Side-chain changes in a minibinder against a Parcubacteria deaminase-domain protein

The target was a CMP/dCMP-type deaminase domain-containing protein from the unclassified Parcubacteria group: MNKNRTARDFVIDIASRSPCRIRVAAVLSDNHGIFSWGWNHPAPDGSGVHAEEHAISRANRRRLKGSRLTVFGARRKNEAPVTARPCKDFCLLLALKYGIAVIEYGTKSGTWIVEKLGYVRAR

The starting design was a 91-residue minibinder: MKKKRKKKLTKEEALMYLKMAKVDLEEYKELFKEAKSKKEKKFWLKLFATHFRRHVEKFFNQVPEELKPEADKILEEYAKVLKEFKEVVKQ

A model of the two together, with the target as the first chain:
């Protein structure tokens, strides 16, 4: 019944799809449910694709505004959680650009942090 | 909440994973098609093969009986696409 809990469950499972040393996954959701997901992976040119970038890039753009971005990360070696805050230099800016309203991310202690992305006056 | 050792998915969870698998398959097909060189196609083939292995484990171990026919159909589509990618890369 709690949609935030469902996104947290899915994002943890999706992280296992990552081939990276630090597995990261992201899920986008709104009041109608999950509408996009992604995980970090390399690109053919040797660069890395962020999980948030992957999820946002294939999302229906009309649903991004006002949505929630849920991010989880863990070490591939032992599945120990890591703090997975969207990076401020790229993924957080991308979330702000598309009007994502809330980010939430797992921490290395296994808890979740929720941050509202402030733009009330922009609405 | 998923409480046991993830032995079974609820129907709602399984339906979402089946939807995710279908969308992901179409993305891999597009990435492979749009790759400009055999080297890039091999890169996507390898990444897809790893993704397929992980979905196979999820589907066979966790899907409720009532959804197993749909899951099997999707796994057959993945296997077909994997074979096609391998043939293209060999040529």
């Amino acid at each position: 019944m709690n949609k935030n809990r469902t996104a947290r469950d899915f994002v943890i499972d999706i992280a296992s799809r990552s081939p990276c040393r630090i597995r990261v996954a992201a899920v986008l959701s709104d009041n109608h449910g999950i509408f996009s997901w992604g995980w970090n992976h390399p690109a053919p040119d040797g660069s890395g694709v962020h999980a948030e970038e992957h999820a946002i890039s294939r999302a229906n753009r009309r649903r991004l505004k006002g949505s929630r971005l849920t991010v989880f990360g863990a070490r591939r070696k032992n599945e120990a959680p890591v703090t997975a805050r969207p990076c401020k230099d790229f993924c957080l800016l991308l979330a702000l650009k598309y009007g994502i309203a809330v980010i939430e991310y797992g921490t290395k202690s296994g808890t979740w942090i929720v941050e509202k992305l402030g733009y009330v006056r922009a609405r | 909440m998923k409480k046991k050792r993830k032995k079974k998915l609820t129907k709602e969870e399984a339906l979402m994973y089946l939807k995710m698998a279908k969308v992901d398959l179409e993305e891999y097909k597009e990435l492979f098609k749009e790759a400009k060189s055999k080297k890039e196609k091999k890169f996507w083939l390898k990444l897809f093969a790893t993704h397929f292995r992980r979905h196979v484990e999820k589907f066979f171990n966790q899907v409720p009986e009532e959804l197993k026919p749909e899951a099997d159909k999707i796994l057959e589509e993945y296997a077909k696409v994997l074979k096609e990618f391998k043939e293209v890369v060999k040529q």

The site on the target offered greasy surface at Phe10, Ile14, Ile34, Trp37 and Trp39, negative charge at Asp9 and Asp13, and positive charge at Arg17 and Arg58. The binder's first helix lay across these, while its second reached the target's Pro42, Ala43 and Pro44. All structures and binding effects here came from computation rather than experiment. Each variant was compared with the template, meaning the best design up to that point, and every mutation was in the binder.

1. The first variant combined E13Q, D24L, F43W and L47F. Binder Glu13 had touched target Phe10, and Asp24 had paired with target Arg17 and Arg58. Phe43 had covered target Pro42 through Pro44, and Leu47 target Pro19. What the set did, basically, was cut predicted binding sharply. No reliable complex emerged. Losing the salt bridges was a plausible cause, though no mutation was isolated.

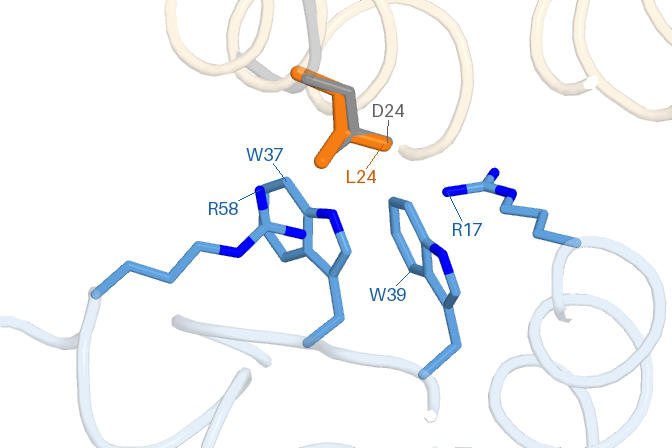
D24L laid onto the template's pose, with the old side chain gray, the new one orange, and target Arg17, Trp37, Trp39 and Arg58 blue. Dashes in these pictures mark polar contacts in a single prediction; the text counts only contacts that most of the models share.

2. Next came Y17V and R54H. Binder Tyr17 had rested on target Phe10 and hydrogen-bonded to target Asp13, while binder Arg54 sat near the like charge of target Arg23. The way I saw it, the pair was a large loss for predicted binding. The binder's placement became uncertain. I suspected that valine, short and lacking a hydroxyl, cost more than any relief of repulsion could repay.

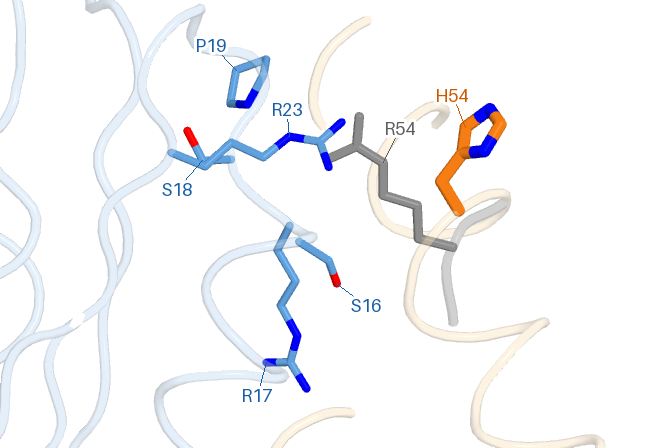
R54H laid onto the template's pose, near target Ser16 through Pro19 and Arg23.

3. F43M changed only the binder ring that lay over target Pro42, Ala43 and Pro44. With it applied, modelled binding was greatly reduced, and no dependable pose remained. Aromatic faces stack well against proline rings, and a flexible methionine, although hydrophobic, probably could not supply that flat surface.

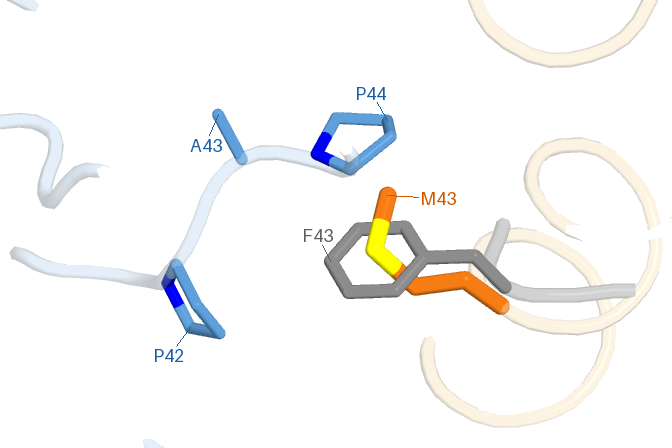
F43M laid onto the template's pose, beside target Pro42, Ala43 and Pro44.

4. K6V and F43P replaced a lysine salt-bridged to target Asp13 and that same ring over the target's prolines. With them, the binder was predicted to grip far worse, and it could not be placed with confidence. Proline removed the aromatic face and may also have distorted the second helix. The lysine's share stayed unknown.

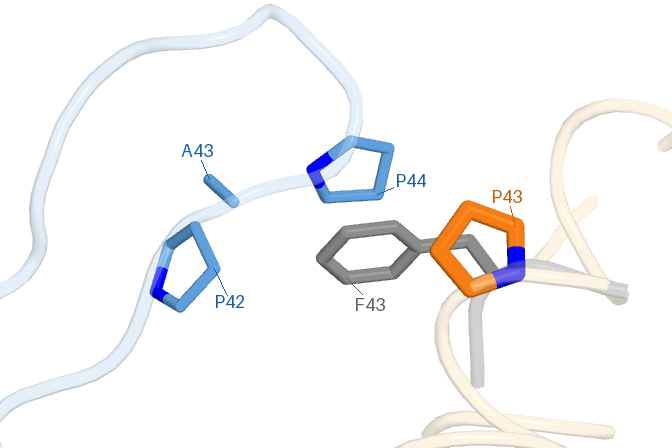
F43P laid onto the template's pose, with target Pro42, Ala43 and Pro44.

5. This variant carried K4Y, E13R, H55N and F59L. Binder Glu13 had touched target Phe10 close to Asp9, and His55 had leaned on target Arg17. Lys4 and Phe59 had no lasting target contact. The set likely favored complex formation, by the prediction, and it became the template. Arg13 kept the Phe10 contact and bridged to target Asp13. Asn55 still touched target Arg17, although binder His51 no longer did. Reversing a negative charge beside the target's acids was the most plausible explanation, but the credit belonged to the group.

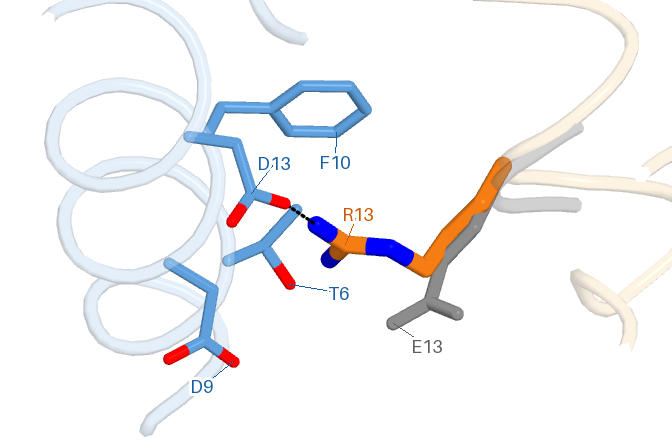
E13R among target Thr6, Asp9, Phe10 and Asp13.

6. D24Y and N55K replaced the aspartate paired with target Arg17 and Arg58, and the asparagine resting on that same Arg17. Basically, what they did was reduce computed binding severely. There was no trustworthy pose to inspect, but removing a negative charge and adding a positive one probably both sat badly with the target's arginines.

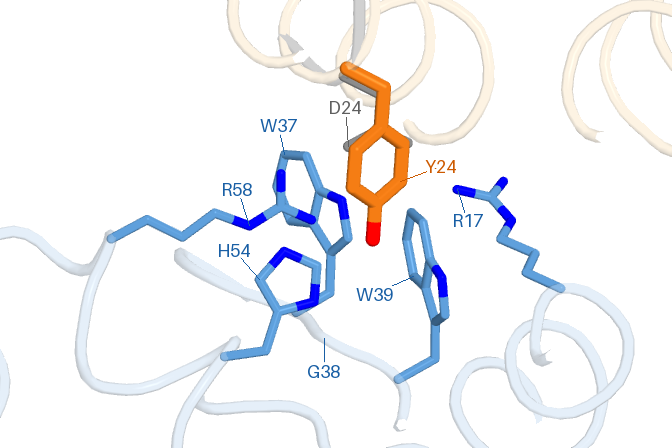
D24Y laid onto the template's pose, near target Arg17, Trp37, Trp39, His54 and Arg58.

7. D24V and F43V put valines where the binder had met the target's arginines and its Pro42 through Pro44 stretch. As I read the prediction, this was a heavy loss for binding, with no settled placement. Valine offered neither charge nor an aromatic face, and it is a mediocre helix former, so either mutation could have been responsible.

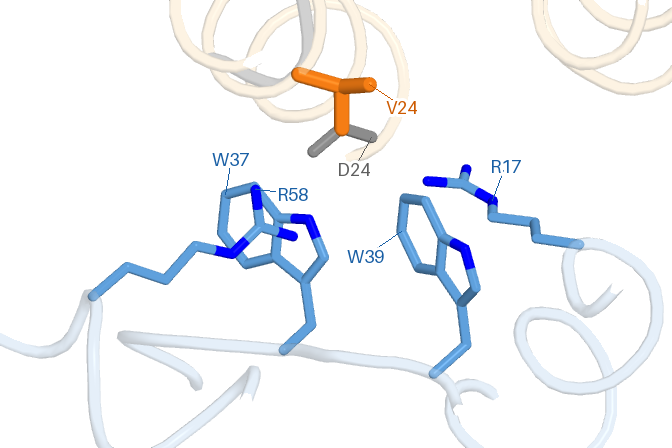
D24V laid onto the template's pose, among target Arg17, Trp37, Trp39 and Arg58.

8. E12L changed a glutamate without a regular target partner, and N55Q lengthened the side chain touching target Arg17. With both applied, binding was predicted to fall. Gln55 still touched that arginine, Leu12 found no partner, and binder Met16 gained contact with target Trp37. These contacts did not explain the decline.

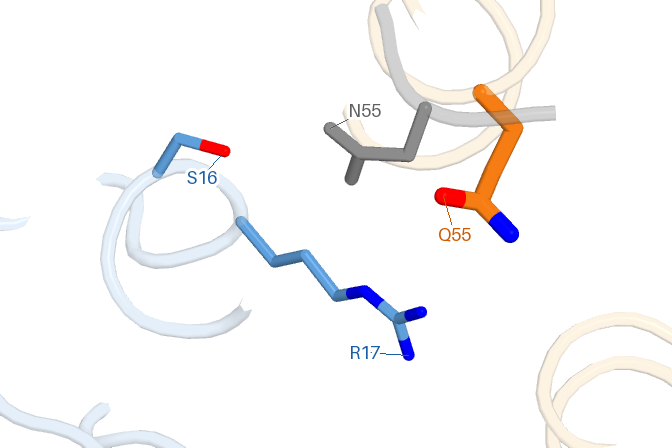
N55Q beside target Ser16 and Arg17.

9. H51L replaced a histidine that, in this template, lay against target Trp39. With it, the binder was expected to grip the target better, and the mutation was carried forward. Leu51 stayed on that tryptophan. Binder Arg13, Met16 and Arg54 gained contact with target Asp9, Trp37 and Ser16 respectively, while Arg13's bridge to target Asp13 and Asn55's packing against target Arg17 lapsed. A compact, nonpolar leucine probably suited the tryptophan better than a polar ring had.

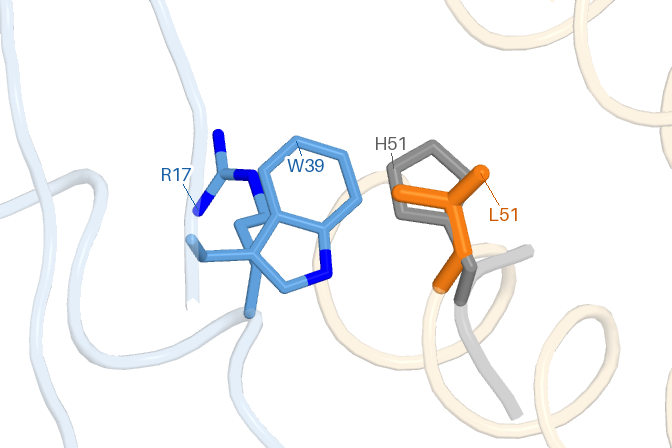
H51L next to target Arg17 and Trp39.

10. Y28F took the hydroxyl off a tyrosine that only grazed target Trp39. In the model, this disfavored complex formation. Phe28 held no consistent target contact. Binder Arg54 gained a hydrogen bond to the backbone of target Ser18, but binder Lys58 lost a bridge to target Asp13, and Arg13 its packing against target Asp9. The hydroxyl may have mattered indirectly, through how the binder sat.

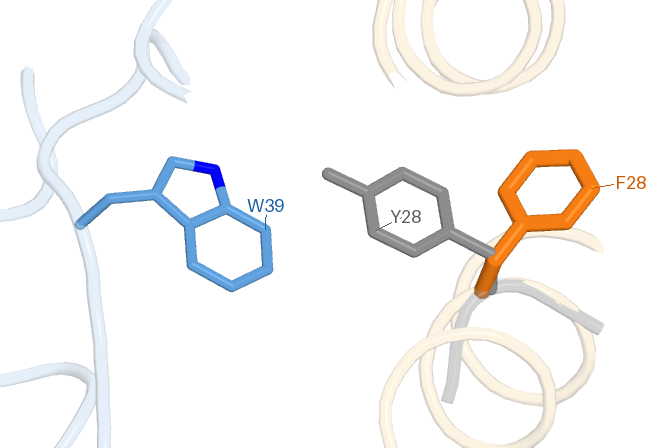
Y28F with target Trp39.

11. R13E reversed the charge of a residue bridged to target Asp9 and touching Phe10, while N55R replaced one that brushed target Arg17. What the pair did was lower predicted binding steeply. Glu13 kept Phe10 but faced the like charge of Asp9, Arg55 lay against target Arg17, and binder Arg54 left target Ser16. Repulsion at either mutated position could have contributed.

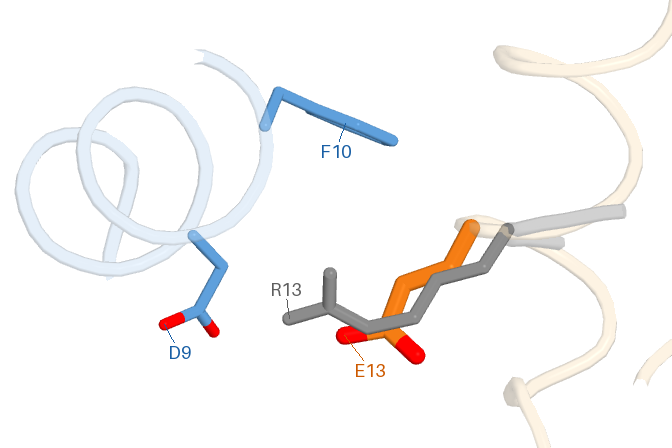
R13E beside target Asp9 and Phe10.

12. L45A and V81A trimmed residues in the second and third helices, neither in sustained contact with the target. The way I saw it, this was a gain for predicted binding, and the variant became the template. Neither alanine engaged the target, and binder Arg13 lost its packing against target Asp9, so the contacts left the gain unexplained.

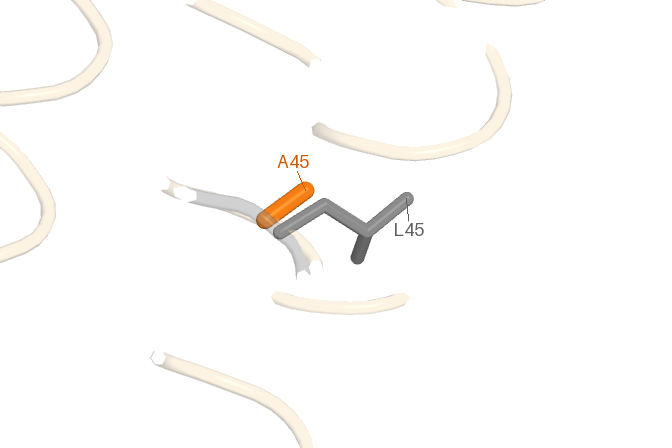
L45A, with no target residue near enough to draw.

13. R13K arrived with E30R and T50G. Binder Arg13 had bridged to target Asp9 and Asp13 and touched Phe10, while the other two had no stable target partners. With these applied, computed binding was enhanced, and all three were kept. Lys13 retained target Asp9 and Phe10, and Arg30 and Gly50 stayed unengaged. Binder Arg54 gained a hydrogen bond to the backbone of target Arg17, while binder Trp44 left target His41. Perhaps the second helix had settled differently, but no single mutation could be credited.

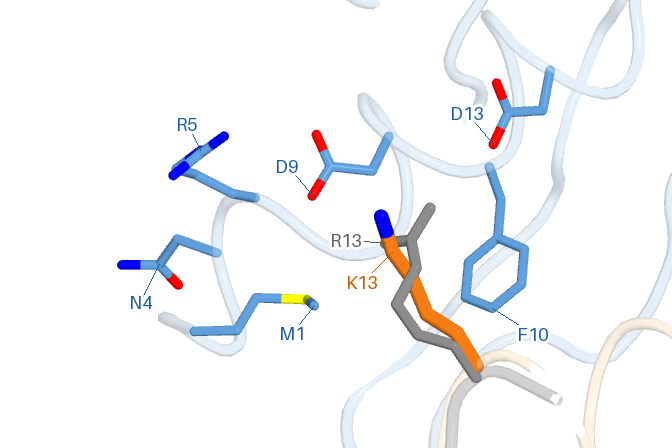
R13K near target residues including Asp9, Phe10 and Asp13.

14. Then came K3D, M16L, E40H and L51Y. Binder Lys3 had no regular partner, Met16 touched target Phe10 and Ile34, Glu40 touched target Pro44, and Leu51 touched target Arg17 and Trp39. With this set, the binder was predicted to grip much worse. His40 and Tyr51 kept their partners and Asp3 found none, but Leu16 lost Ile34. Binder Arg54 left target Pro19, and Asn55 lost a backbone hydrogen bond with target Ser16. Shorter reach at position 16 and extra bulk at 51 were both suspects.

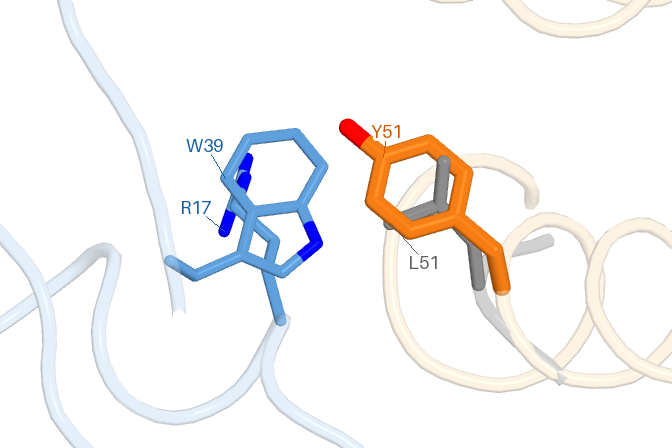
L51Y beside target Arg17 and Trp39.

15. This variant joined T10V, M20L and E27Q. Binder Thr10 had no steady partner, Met20 nestled among target Phe10, Ile14 and Trp37, and Glu27 hydrogen-bonded to target His54 and bridged to Arg58. By the calculation, the trio strongly disfavored complex formation, leaving no convincing pose. Branched leucine may have fitted poorly where methionine could flex, and neutral glutamine could not keep the salt bridge.

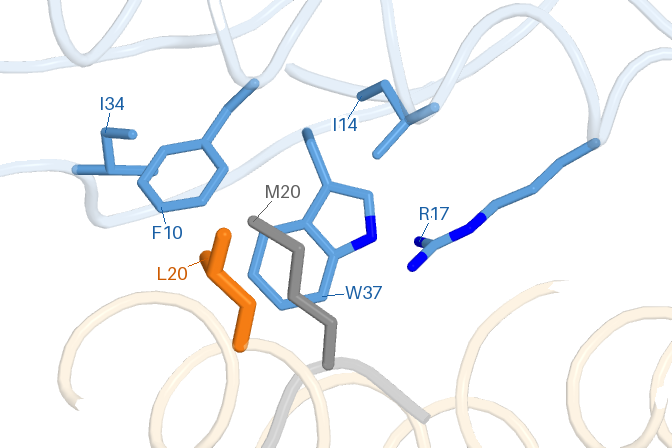
M20L among target Phe10, Ile14, Arg17, Ile34 and Trp37.

16. D24Y was now tried alone. Binder Asp24 had bridged to target Arg17 and Arg58, hydrogen-bonded to Trp37 and touched Trp39. What the mutation did, basically, was slash predicted binding, and no reliable complex was found. This isolated position 24, where a small carboxylate apparently satisfied the target's arginines and tryptophan in a way a bulky, neutral ring could not.

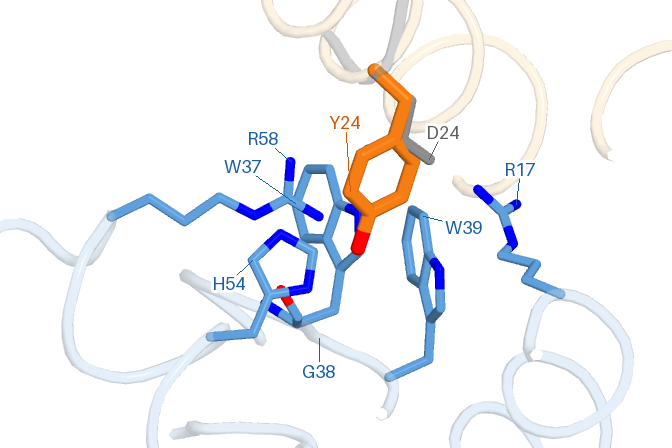
D24Y laid onto the template's pose, with target Arg17, Trp37 through Trp39, His54 and Arg58.

17. R5Y, V23A and D24H altered a loop arginine without a lasting partner, a valine on target Trp37, and the aspartate that met the target's arginines. To my eye, the result was a major loss for modelled binding. The pose was too uncertain to read. Histidine, like the other replacements for Asp24, lacked negative charge, and alanine may also have left target Trp37 less covered.

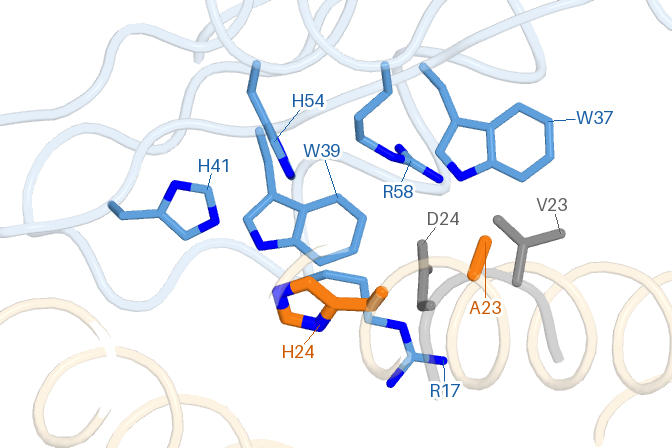
D24H and V23A near target Arg17, Trp37, Trp39, His41, His54 and Arg58.

18. K13R, V23M and F43L each stayed within a chemical class. Binder Lys13 had met target Asp9 and Phe10, Val23 target Trp37, and Phe43 target Pro42 through Pro44. With these applied, expected binding was greatly reduced. Met23 kept Trp37, but Arg13 merely skimmed target Thr6, and Leu43 held no steady contact. Binder Arg54 and Asn55 lost contacts around target Arg17, although Trp44 regained target His41. Since arginine had served at position 13 before, I suspected the missing ring or the longer side chain at 23.

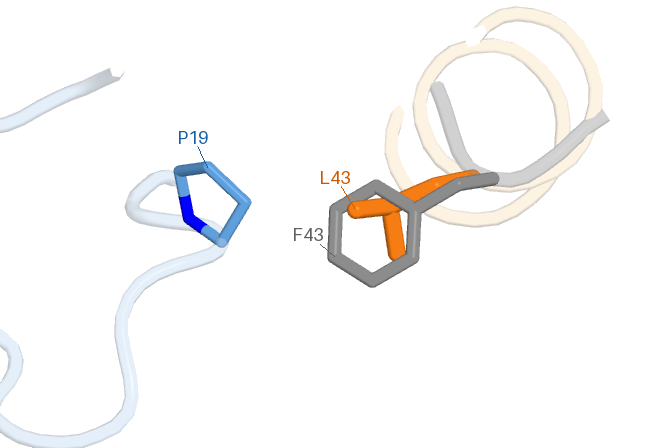
F43L with the old binder laid onto the new pose, showing target Pro19.

19. L51W enlarged the leucine lying against target Arg17 and Trp39. With it, the binder was predicted to grip the target far worse. Trp51 kept both partners, but binder Arg54 lost its hydrogen bond to the backbone of target Arg17 and its contact with target Pro19. The large ring probably displaced the neighboring helical turn, which would also fit the tyrosine variant.

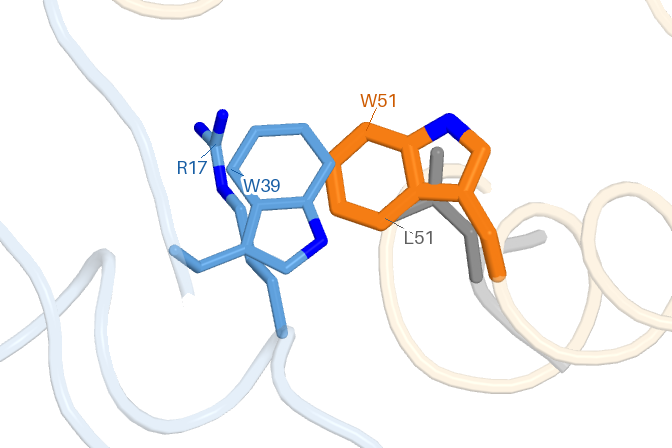
L51W beside target Arg17 and Trp39.

The best design overall was variant 13, which carried K4Y, E13K, E30R, L45A, T50G, H51L, H55N, F59L and V81A relative to the start. It was predicted to bind far better than the starting design, with a confidently modelled interface.

Its sequence was: MKKYRKKKLTKEKALMYLKMAKVDLEEYKRLFKEAKSKKEKKFWAKLFAGLFRRNVEKLFNQVPEELKPEADKILEEYAKALKEFKEVVKQ

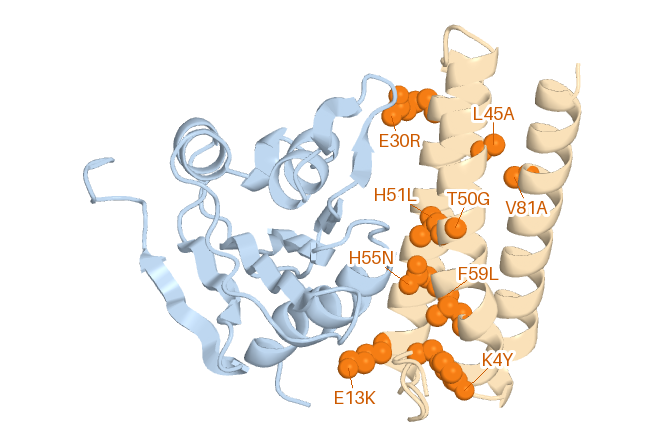
The whole final complex, with the target pale blue, the binder pale orange, and side chains that differ from the start as orange spheres.

So what did this target want? On the binder's first helix, the predictions favored Asp24 against target Arg17 and Arg58, and lysine or arginine at position 13 beside target Asp9 and Asp13. Binder Met16, Tyr17, Met20 and Val23 covered the greasy surface from target Phe10 to Trp37, and Glu27 engaged target His54 and Arg58. Of these positions, only 24 was tested alone.

On the second helix, the predictions favored Phe43 over the target's prolines, a compact leucine at 51 against target Trp39, and, less certainly, a short polar asparagine at 55. They argued against removing the charge of Asp24, putting an acid at 13, replacing Phe43 even with another hydrophobic residue, placing a large ring at 51, or dropping the hydroxyl of binder Tyr28.